# Fitting an antibody to the SH3 domain of an Rv0428c-like protein

A phenylalanine with an arginine beside it marks the binding site on this target, a histone acetyltransferase Rv0428c-like SH3 domain-containing protein from Actinomycetes. The binder was an antibody Fv. All structures and changes in binding described here were computed, and none was measured.

Target sequence, possibly a single domain of the protein: MNPGLGARLNITITPSDVGKRVTTRRRVPEGFRDAVGRLEFWRDGVLGVRKRDGTLVEIPQETLAAAKVVPG

Starting antibody: VH: EVQLVQSGAEVKKPGSSVKVSCKASGGTFSNSDISWVRQAPGQGLEWMGVIILNFDATNYAQKFQGRVTITADESTSTAYMELSSLRSEDTAVYYCARSEANISGWISWGQGTLVTVSS VL: NFMLTQPHSVSESPGKTVTISCTRSSGNIGNYSLQWYQQRPGSAPTTVIYEYKKRHSGVPDRFSGSIDSSSNSASLTISGLKTEDEADYYCQSLDKYTYLSVFGGGTKLTVL

A model of the two together, with the target as the first chain:
């Protein structure tokens, strides 16, 4: 659970959710970056999220601030 | 460009509540963080809280914790801020401000809603 | 938990350069998002700079943002001052761990 954030903003996905649509938020020096799409892989400490435009976003697990499964 | 249009000015009595709306048009409402900011007459800007739409999560400034509720209705592309137990010190212009996903900063501002609290 | 301190007012002549400072009371300024907003009298704020140095669409390149880790401060610099630059300027920072946001007290810029 991240300090100072409400109970709803945490990481609720696991590697068993590969193949599902997810919303993710990662920390970067400037603030946050979100990626919403299909969780294509989660291995070796990296998540791969494929956005609808075909872009693959690779997310180091240690930067992940929040994530959850979403419809669709 | 996303435009934010807020509900009209309100006059309220002490002890009552106000709910201000902020409707987004001309773009995508989802993938947004919506903050509420107020400005008392002659004073600076004061952040009240945020709703993080991708996660349906809220956070509030300590000063407003317990009195403010921020919600959103994605089907109408509208965010709401409700402030309860109003006092005369709550007289201010209330603004909504929006950041897009992958931009950490508010790039769209509503026009403001004057809320006057008087006996 | 932290404050952003701005000078109350600054003034300068048309054509000159002004710098408005924003000093963070605790935590390294380079680890948090920081923005600059302009507010003309009677109007809603508008975004000038976001993410420390990025200009919002339509903002002239004579507006620039910078940070200085040694003084733990950010600066908004406006060169080639014009009378229409007369406004209040606010810095704002987001704590990416607590999701709390704070404004500086604001700086009134007068162009004489």
């Amino acid at each position: 659970m991240n300090p100072g954030l409400g109970a709803r903003l945490n990481i609720t996905i696991t590697p068993s959710d590969v193949g599902k649509r997810v919303t993710t938020r990662r920390r970067v020096p400037e603030g946050f970056r979100d990626a919403v799409g299909r969780l294509e892989f989660w291995r070796d400490g990296v998540l791969g999220v494929r956005k609808r435009d075909g872009t693959l976003v690779e997310i180091p697990q240690e930067t992940l601030a929040a994530a959850k499964v979403v419809p669709g | 460009e996303v435009q934010l249009v807020q509900s009209g000015a309100e006059v309220k009595k002490p002890g009552s509540s106000v709910k201000v709306s902020c409707k987004a048009s001309g773009g995508t409402f989802s993938n947004s963080d919506i903050s509420w900011v107020r400005q008392a007459p002659g004073q600076g800007l004061e952040w009240m809280g945020v709703i993080i739409l991708n996660f349906d999560a809220t956070n509030y400034a300590q000063k407003f914790q317990g009195r403010v509720t921020i919600t959103a209705d994605e089907s109408t592309s509208t965010a709401y801020m409700e402030l309860s137990s109003l006092r005369s010190e709550d007289t201010a212009v209330y603004y909504c401000a929006r950041s897009e996903a992958n931009i950490s900063g508010w790039i769209s501002w509503g026009q403001g809603t004057l809320v006057t609290v008087s006996s | 938990n932290f404050m952003l301190t701005q000078p109350h007012s600054v003034s300068e002549s048309p054509g000159k350069t002004v710098t408005i400072s924003c000093t963070r009371s605790s935590g390294n300024i380079g680890n948090y998002s920081l923005q600059w907003y302009q507010q003309r009298p009677g109007s809603a704020p508008t975004t000038v700079i976001y993410e420390y140095k990025k200009r919002h669409s339509g903002v002239p390149d004579r507006f620039s943002g910078s940070i200085d880790s040694s003084s733990n401060s950010a600066s908004l610099t406006i060169s080639g001052l014009k009378t229409e630059d007369e406004a209040d300027y606010y810095c704002q920072s987001l704590d990416k761990y607590t999701y709390l946001s704070v404004f500086g007290g604001g700086t009134k810029l007068t162009v004489l």

Antibody residues are marked HC (heavy chain) or LC (light chain) and numbered sequentially along each chain.

At the start, target Phe32 lay against LC Leu94, Lys96 and Tyr99, while HC Phe55 covered a patch formed by target Leu9, Thr23 through Arg25, and Ala66 through Lys68. Salt bridges joined HC Asp33 to target Arg25 and LC Glu51 to target Arg33. Each variant was made from, and compared with, the parent sequence, meaning the best design up to that point.

## The light chain around the target's Pro29 loop

LC Ser33 to Gly, in CDR-L1, improved predicted binding. The serine had hydrogen-bonded to the backbone of target Glu30, whereas glycine made a backbone-to-backbone bond with target Pro29. LC Tyr52 also engaged this loop and HC Ile52 met target Leu9, though LC Lys96 lost its backbone bond to target Arg27. Removing the side chain probably let the loop settle closer. The mutation was kept.

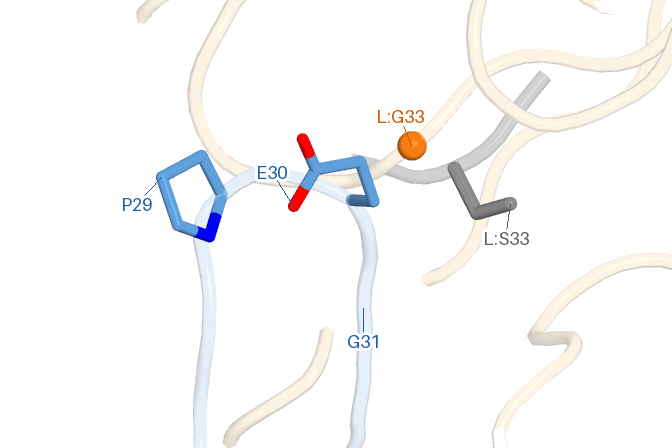
LC Ser33 to Gly beside target Pro29, Glu30 and Gly31, with the old side chain in gray, the new residue in orange and the target in blue. Here and below, any dashes link polar atoms that lie close in one sampled model; the discussion ignores those that don't recur across predictions.

LC Leu100 to Phe left the ranking about the same and was not retained. Neither residue at this CDR-L3 position touched the target steadily, so the ring apparently had nothing to add.

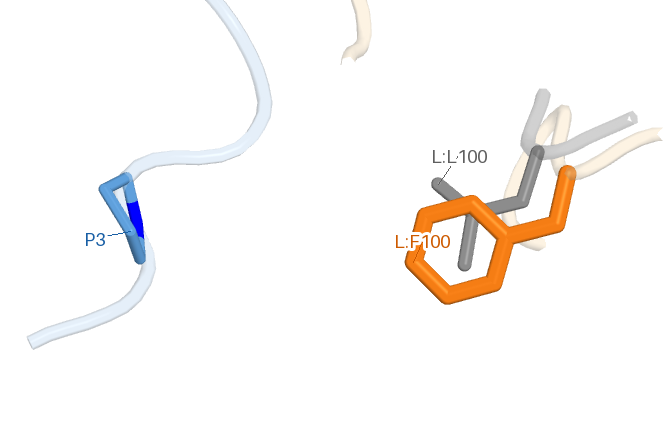
LC Leu100 to Phe, shown with target Pro3.

With LC Tyr32 to His, the variant outperformed the parent sequence in silico and replaced it. Both residues bonded to target Pro29 backbone to backbone. Elsewhere, LC Lys96 recovered its bond to target Arg27, and HC Phe55 rested against target Lys68. The benefit may have been indirect, since the contact at the mutated position does not explain it.

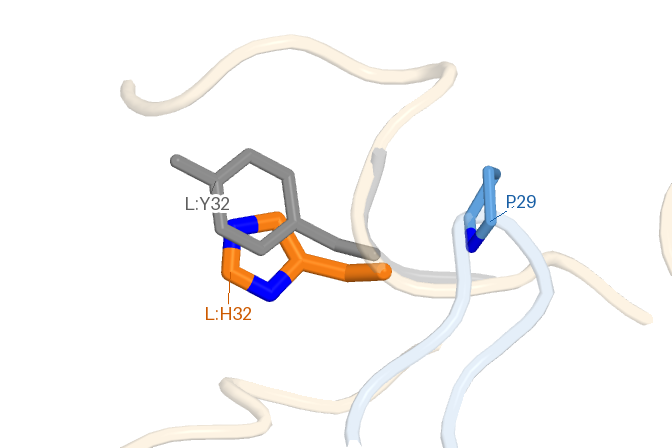
LC Tyr32 to His next to target Pro29.

LC Tyr97 to Leu, in CDR-L3, made no clear difference to predicted binding and was set aside. Leucine gave up the tyrosine's packing against target Arg27, LC Lys96 let go of the same arginine, and LC His32 lost its bond to target Pro29. The contacts leave it unclear why these losses cost so little.

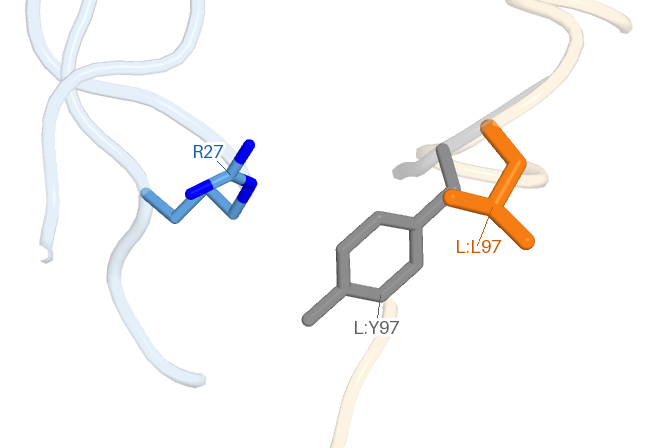
LC Tyr97 to Leu near target Arg27.

## Target Asp34, Phe32 and the rim of the site

A variant combining HC Asn54 to Arg, HC Ala101 to Ser, LC Lys96 to Leu and LC Tyr99 to Ile ranked better and became the parent sequence. In CDR-H2, arginine replaced a hydrogen bond to target Asp34 with a salt bridge and packing, and added a backbone hydrogen bond to target Lys68. In CDR-H3, serine also bonded to target Asp34, where alanine had made no stable contact.

LC Leu96 preserved the lysine's packing against target Arg27, Gly31 and Phe32, but not its bond to the target Val28 backbone. LC Ile99 still met target Leu9 and Phe32, while HC Ala57 parted from that leucine. Giving an acidic side chain a positive partner and a hydroxyl donor is a plausible source of the gain, but no mutation was tested alone.

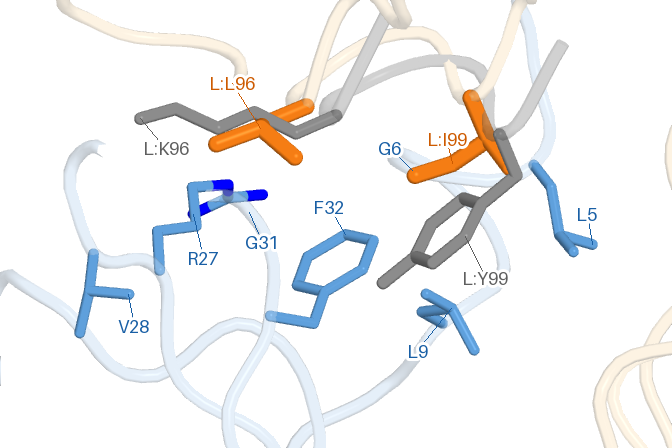
LC Lys96 to Leu and LC Tyr99 to Ile among target residues including Leu9, Arg27, Gly31 and Phe32.

Predicted binding was essentially unchanged by LC Asn31 to Asp, so asparagine stayed. Either residue only grazed target Val28 and Pro29, which offer no partner for a negative charge. A distant contact appeared between HC Ala57 and target Arg8, without evident benefit.

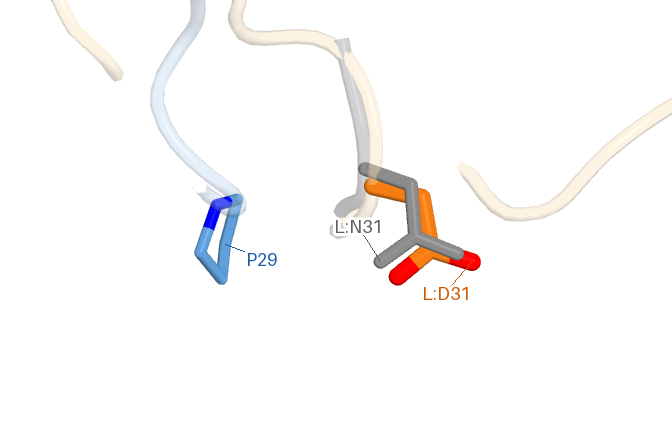
LC Asn31 to Asp alongside target Pro29.

HC Asn59 to Tyr ranked level with the parent sequence and was not adopted. Asparagine had leaned on target Gly4, while tyrosine reached target Arg8 and Leu9 and bonded to the latter's backbone. HC Ala57 met those residues too, but LC Leu94 came away from target Phe32. The gains and losses may have cancelled.

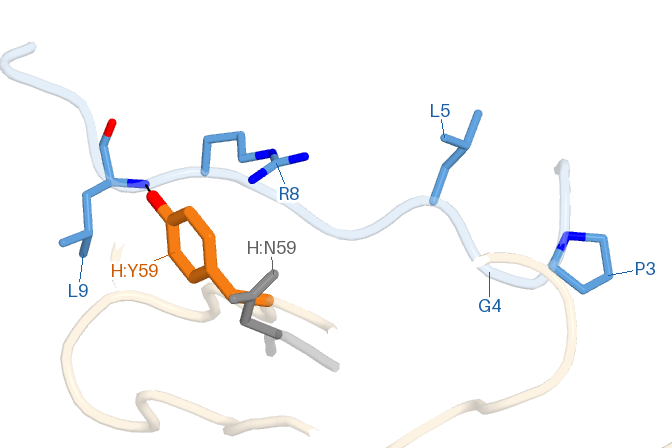
HC Asn59 to Tyr with target Pro3, Gly4, Leu5, Arg8 and Leu9.

## The strands around target Arg25 and Arg27

Together, HC Phe55 to Tyr, HC Asn102 to Val, LC His32 to Tyr and LC Leu94 to Phe ranked far worse, and all were discarded. The complex could not be modelled with confidence, so only the old contacts offer clues. HC Phe55 had covered the patch around target Ala66 and Ala67, where a hydroxyl might be hard to bury. HC Asn102 had bonded to the target Asp34 backbone, which a valine side chain cannot do. LC Leu94 had touched target Phe32, and removing LC His32 undid an earlier gain. The loss cannot be assigned to any one mutation.

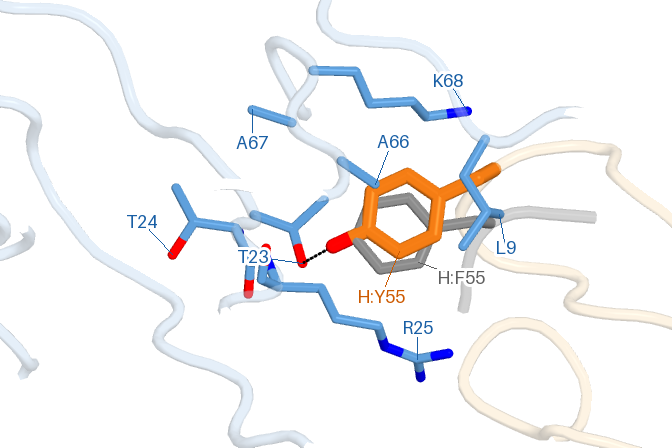
HC Phe55 to Tyr with target Leu9, Thr23 through Arg25, and Ala66 through Lys68.

LC Tyr97 to Phe was about equal by the score, and the parent sequence stood. Both rings lay against target Arg27, suggesting that the hydroxyl contributed little.

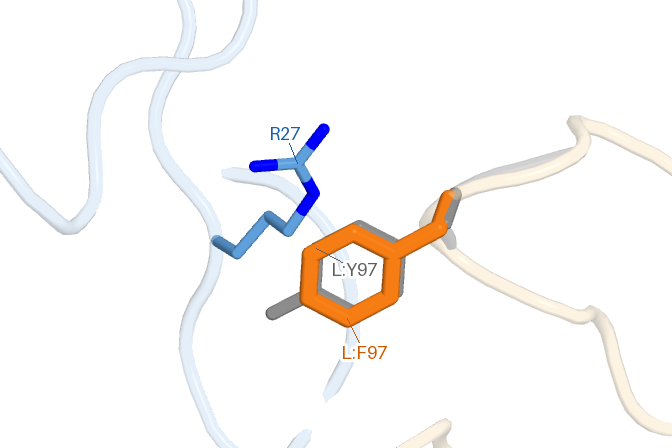
LC Tyr97 to Phe beside target Arg27.

HC Asp33 to Trp, in CDR-H1, sharply reduced predicted binding and was rejected. Tryptophan reached target Phe32 but gave up the salt bridge to target Arg25. HC Phe55 also lost target Lys68, while HC Arg54 picked up target Thr23. The new packing probably could not make up for taking away the arginine's counter-charge.

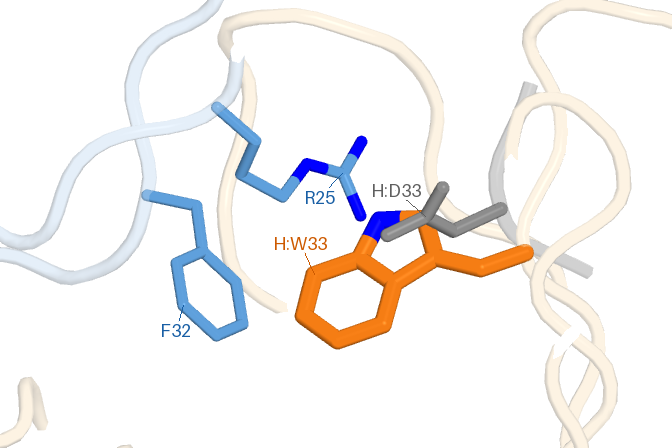
HC Asp33 to Trp with target Arg25 and Phe32.

## The target's turn from Arg27 to Arg33

The variant carrying HC Asn59 to Ile, HC Ser104 to Tyr, LC Gly33 to Tyr and LC Tyr52 to Leu underperformed by a wide margin in silico and was dropped. HC Tyr104 packed against target Phe32 and Arg33, where serine had bonded to the backbone. LC Tyr33 met target Gly31, but the bonds from LC positions 32, 33 and 52 to target Pro29 disappeared. LC Leu52 only brushed target Glu30, as HC Ile59 did target Ala7. Trading backbone hydrogen bonds for bulk likely hurt, though the individual effects cannot be separated.

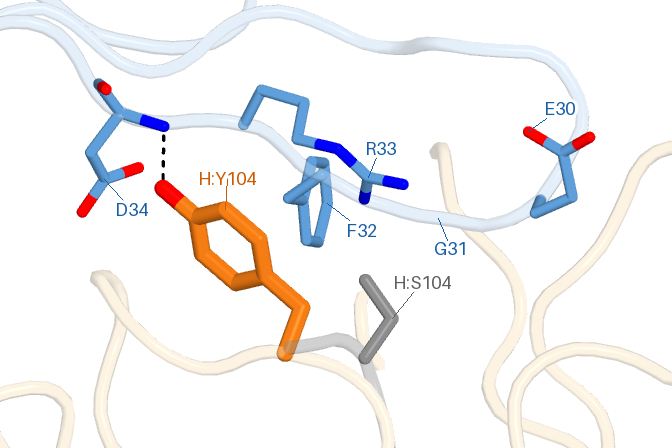
HC Ser104 to Tyr along target Glu30 through Asp34.

LC Leu94 to Asn had little effect on the ranking and was not carried forward. Packing against target Phe32 was lost, while HC Ser104 gained a hydrogen bond to target Arg33, perhaps in compensation.

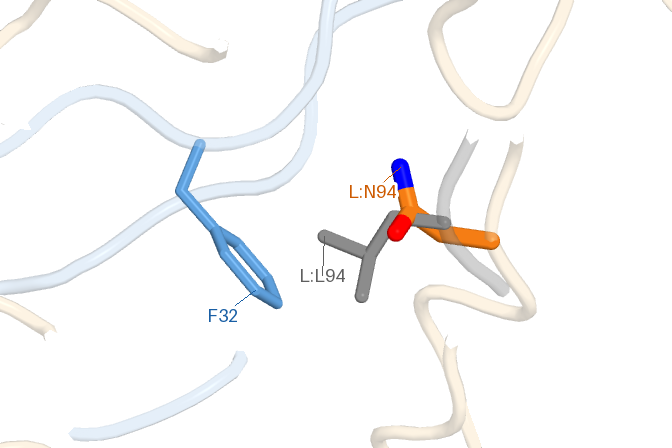
LC Leu94 to Asn near target Phe32.

LC Gly33 to Leu was inferior by the score, so glycine remained. Leucine merely skimmed target Glu30 and Gly31, and the glycine's bond to target Pro29 vanished along with those from LC His32 and Tyr52. Taken with the serine and tyrosine results, this suggests that a side chain here obstructs the loop's approach.

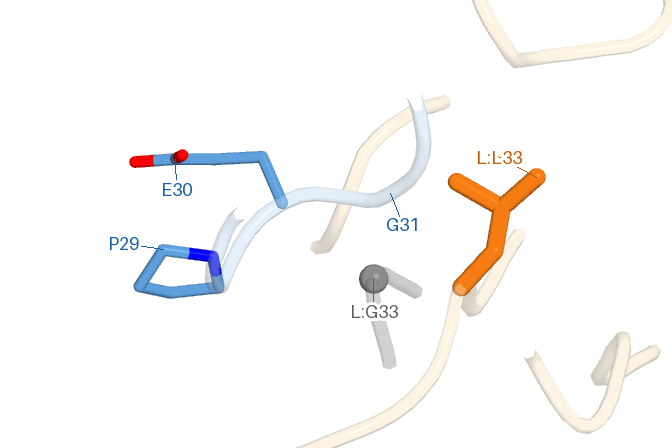
LC Gly33 to Leu facing target Pro29, Glu30 and Gly31.

After LC Leu96 to Ile, predicted binding held steady and the parent sequence was retained. The backbone bond to target Arg27 persisted, as did packing against target Arg27, Gly31 and Phe32. This surface seemed indifferent to where the side chain branched.

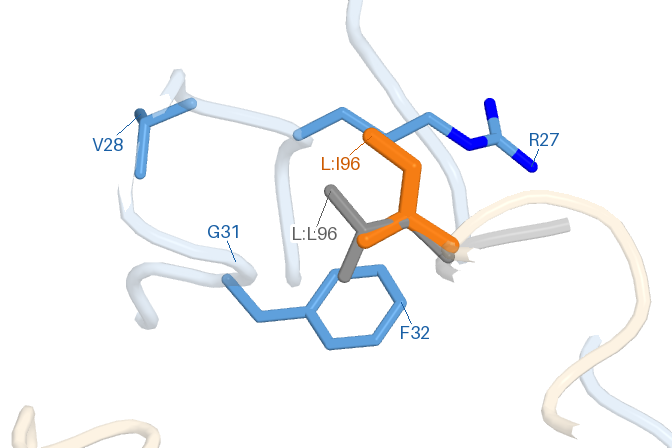
LC Leu96 to Ile with target Arg27, Val28, Gly31 and Phe32.

LC Gly30 to Ile ranked about as well as the parent sequence and was not kept. Both residues made only glancing contact with target Pro29, so the added bulk presumably stayed outside the interface.

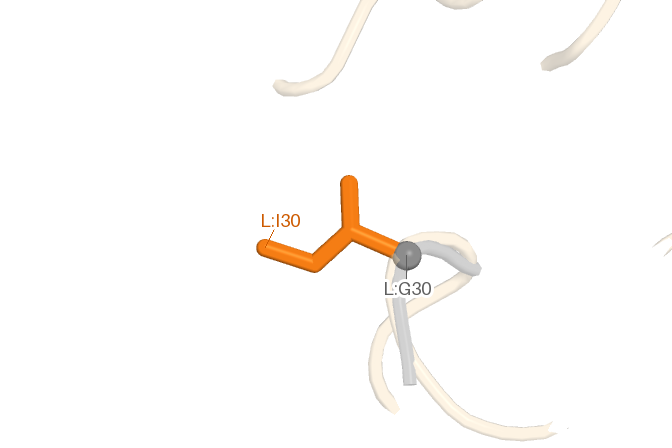
LC Gly30 to Ile, with no target residue near enough to be drawn.

## The whole interface

The best design overall carried HC Asn54 to Arg and Ala101 to Ser, with LC Tyr32 to His, Ser33 to Gly, Lys96 to Leu and Tyr99 to Ile. It ranked far better than the starting antibody, and its interface was predicted with confidence.

Final sequence: VH: EVQLVQSGAEVKKPGSSVKVSCKASGGTFSNSDISWVRQAPGQGLEWMGVIILRFDATNYAQKFQGRVTITADESTSTAYMELSSLRSEDTAVYYCARSESNISGWISWGQGTLVTVSS VL: NFMLTQPHSVSESPGKTVTISCTRSSGNIGNHGLQWYQQRPGSAPTTVIYEYKKRHSGVPDRFSGSIDSSSNSASLTISGLKTEDEADYYCQSLDLYTILSVFGGGTKLTVL

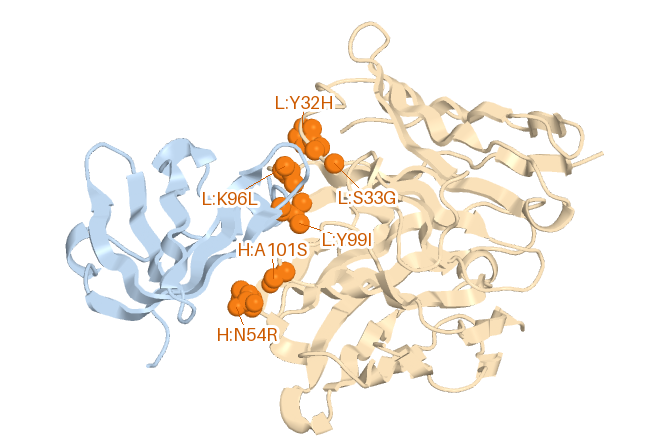
The final complex, with the target in pale blue, the antibody in pale orange and side chains that differ from the start as orange spheres.

Against the target's strands, the predictions favor matched charges, with an acid at HC 33 for target Arg25. They also favor HC Arg54 and Ser101 around target Asp34, and aliphatic residues at LC 96 and 99 against target Phe32, although these gained only as a group. HC Phe55 supplied broad aromatic packing, and the small polar HC Asn102 and Ser104 bonded to the target backbone. These were replaced only in combinations, which ranked far worse.

At the target's Pro29 loop, the predictions favor a close backbone fit: glycine at LC 33, histidine over tyrosine at LC 32, and probably a hydrogen-bonding tyrosine at LC 52. Single mutations at LC 30, 31, 94, 97 and 100 and at HC 59 were tolerated without gain. The changes to avoid, by these predictions, are adding a side chain at LC 33 and exchanging a salt bridge or backbone hydrogen bonds for bulk.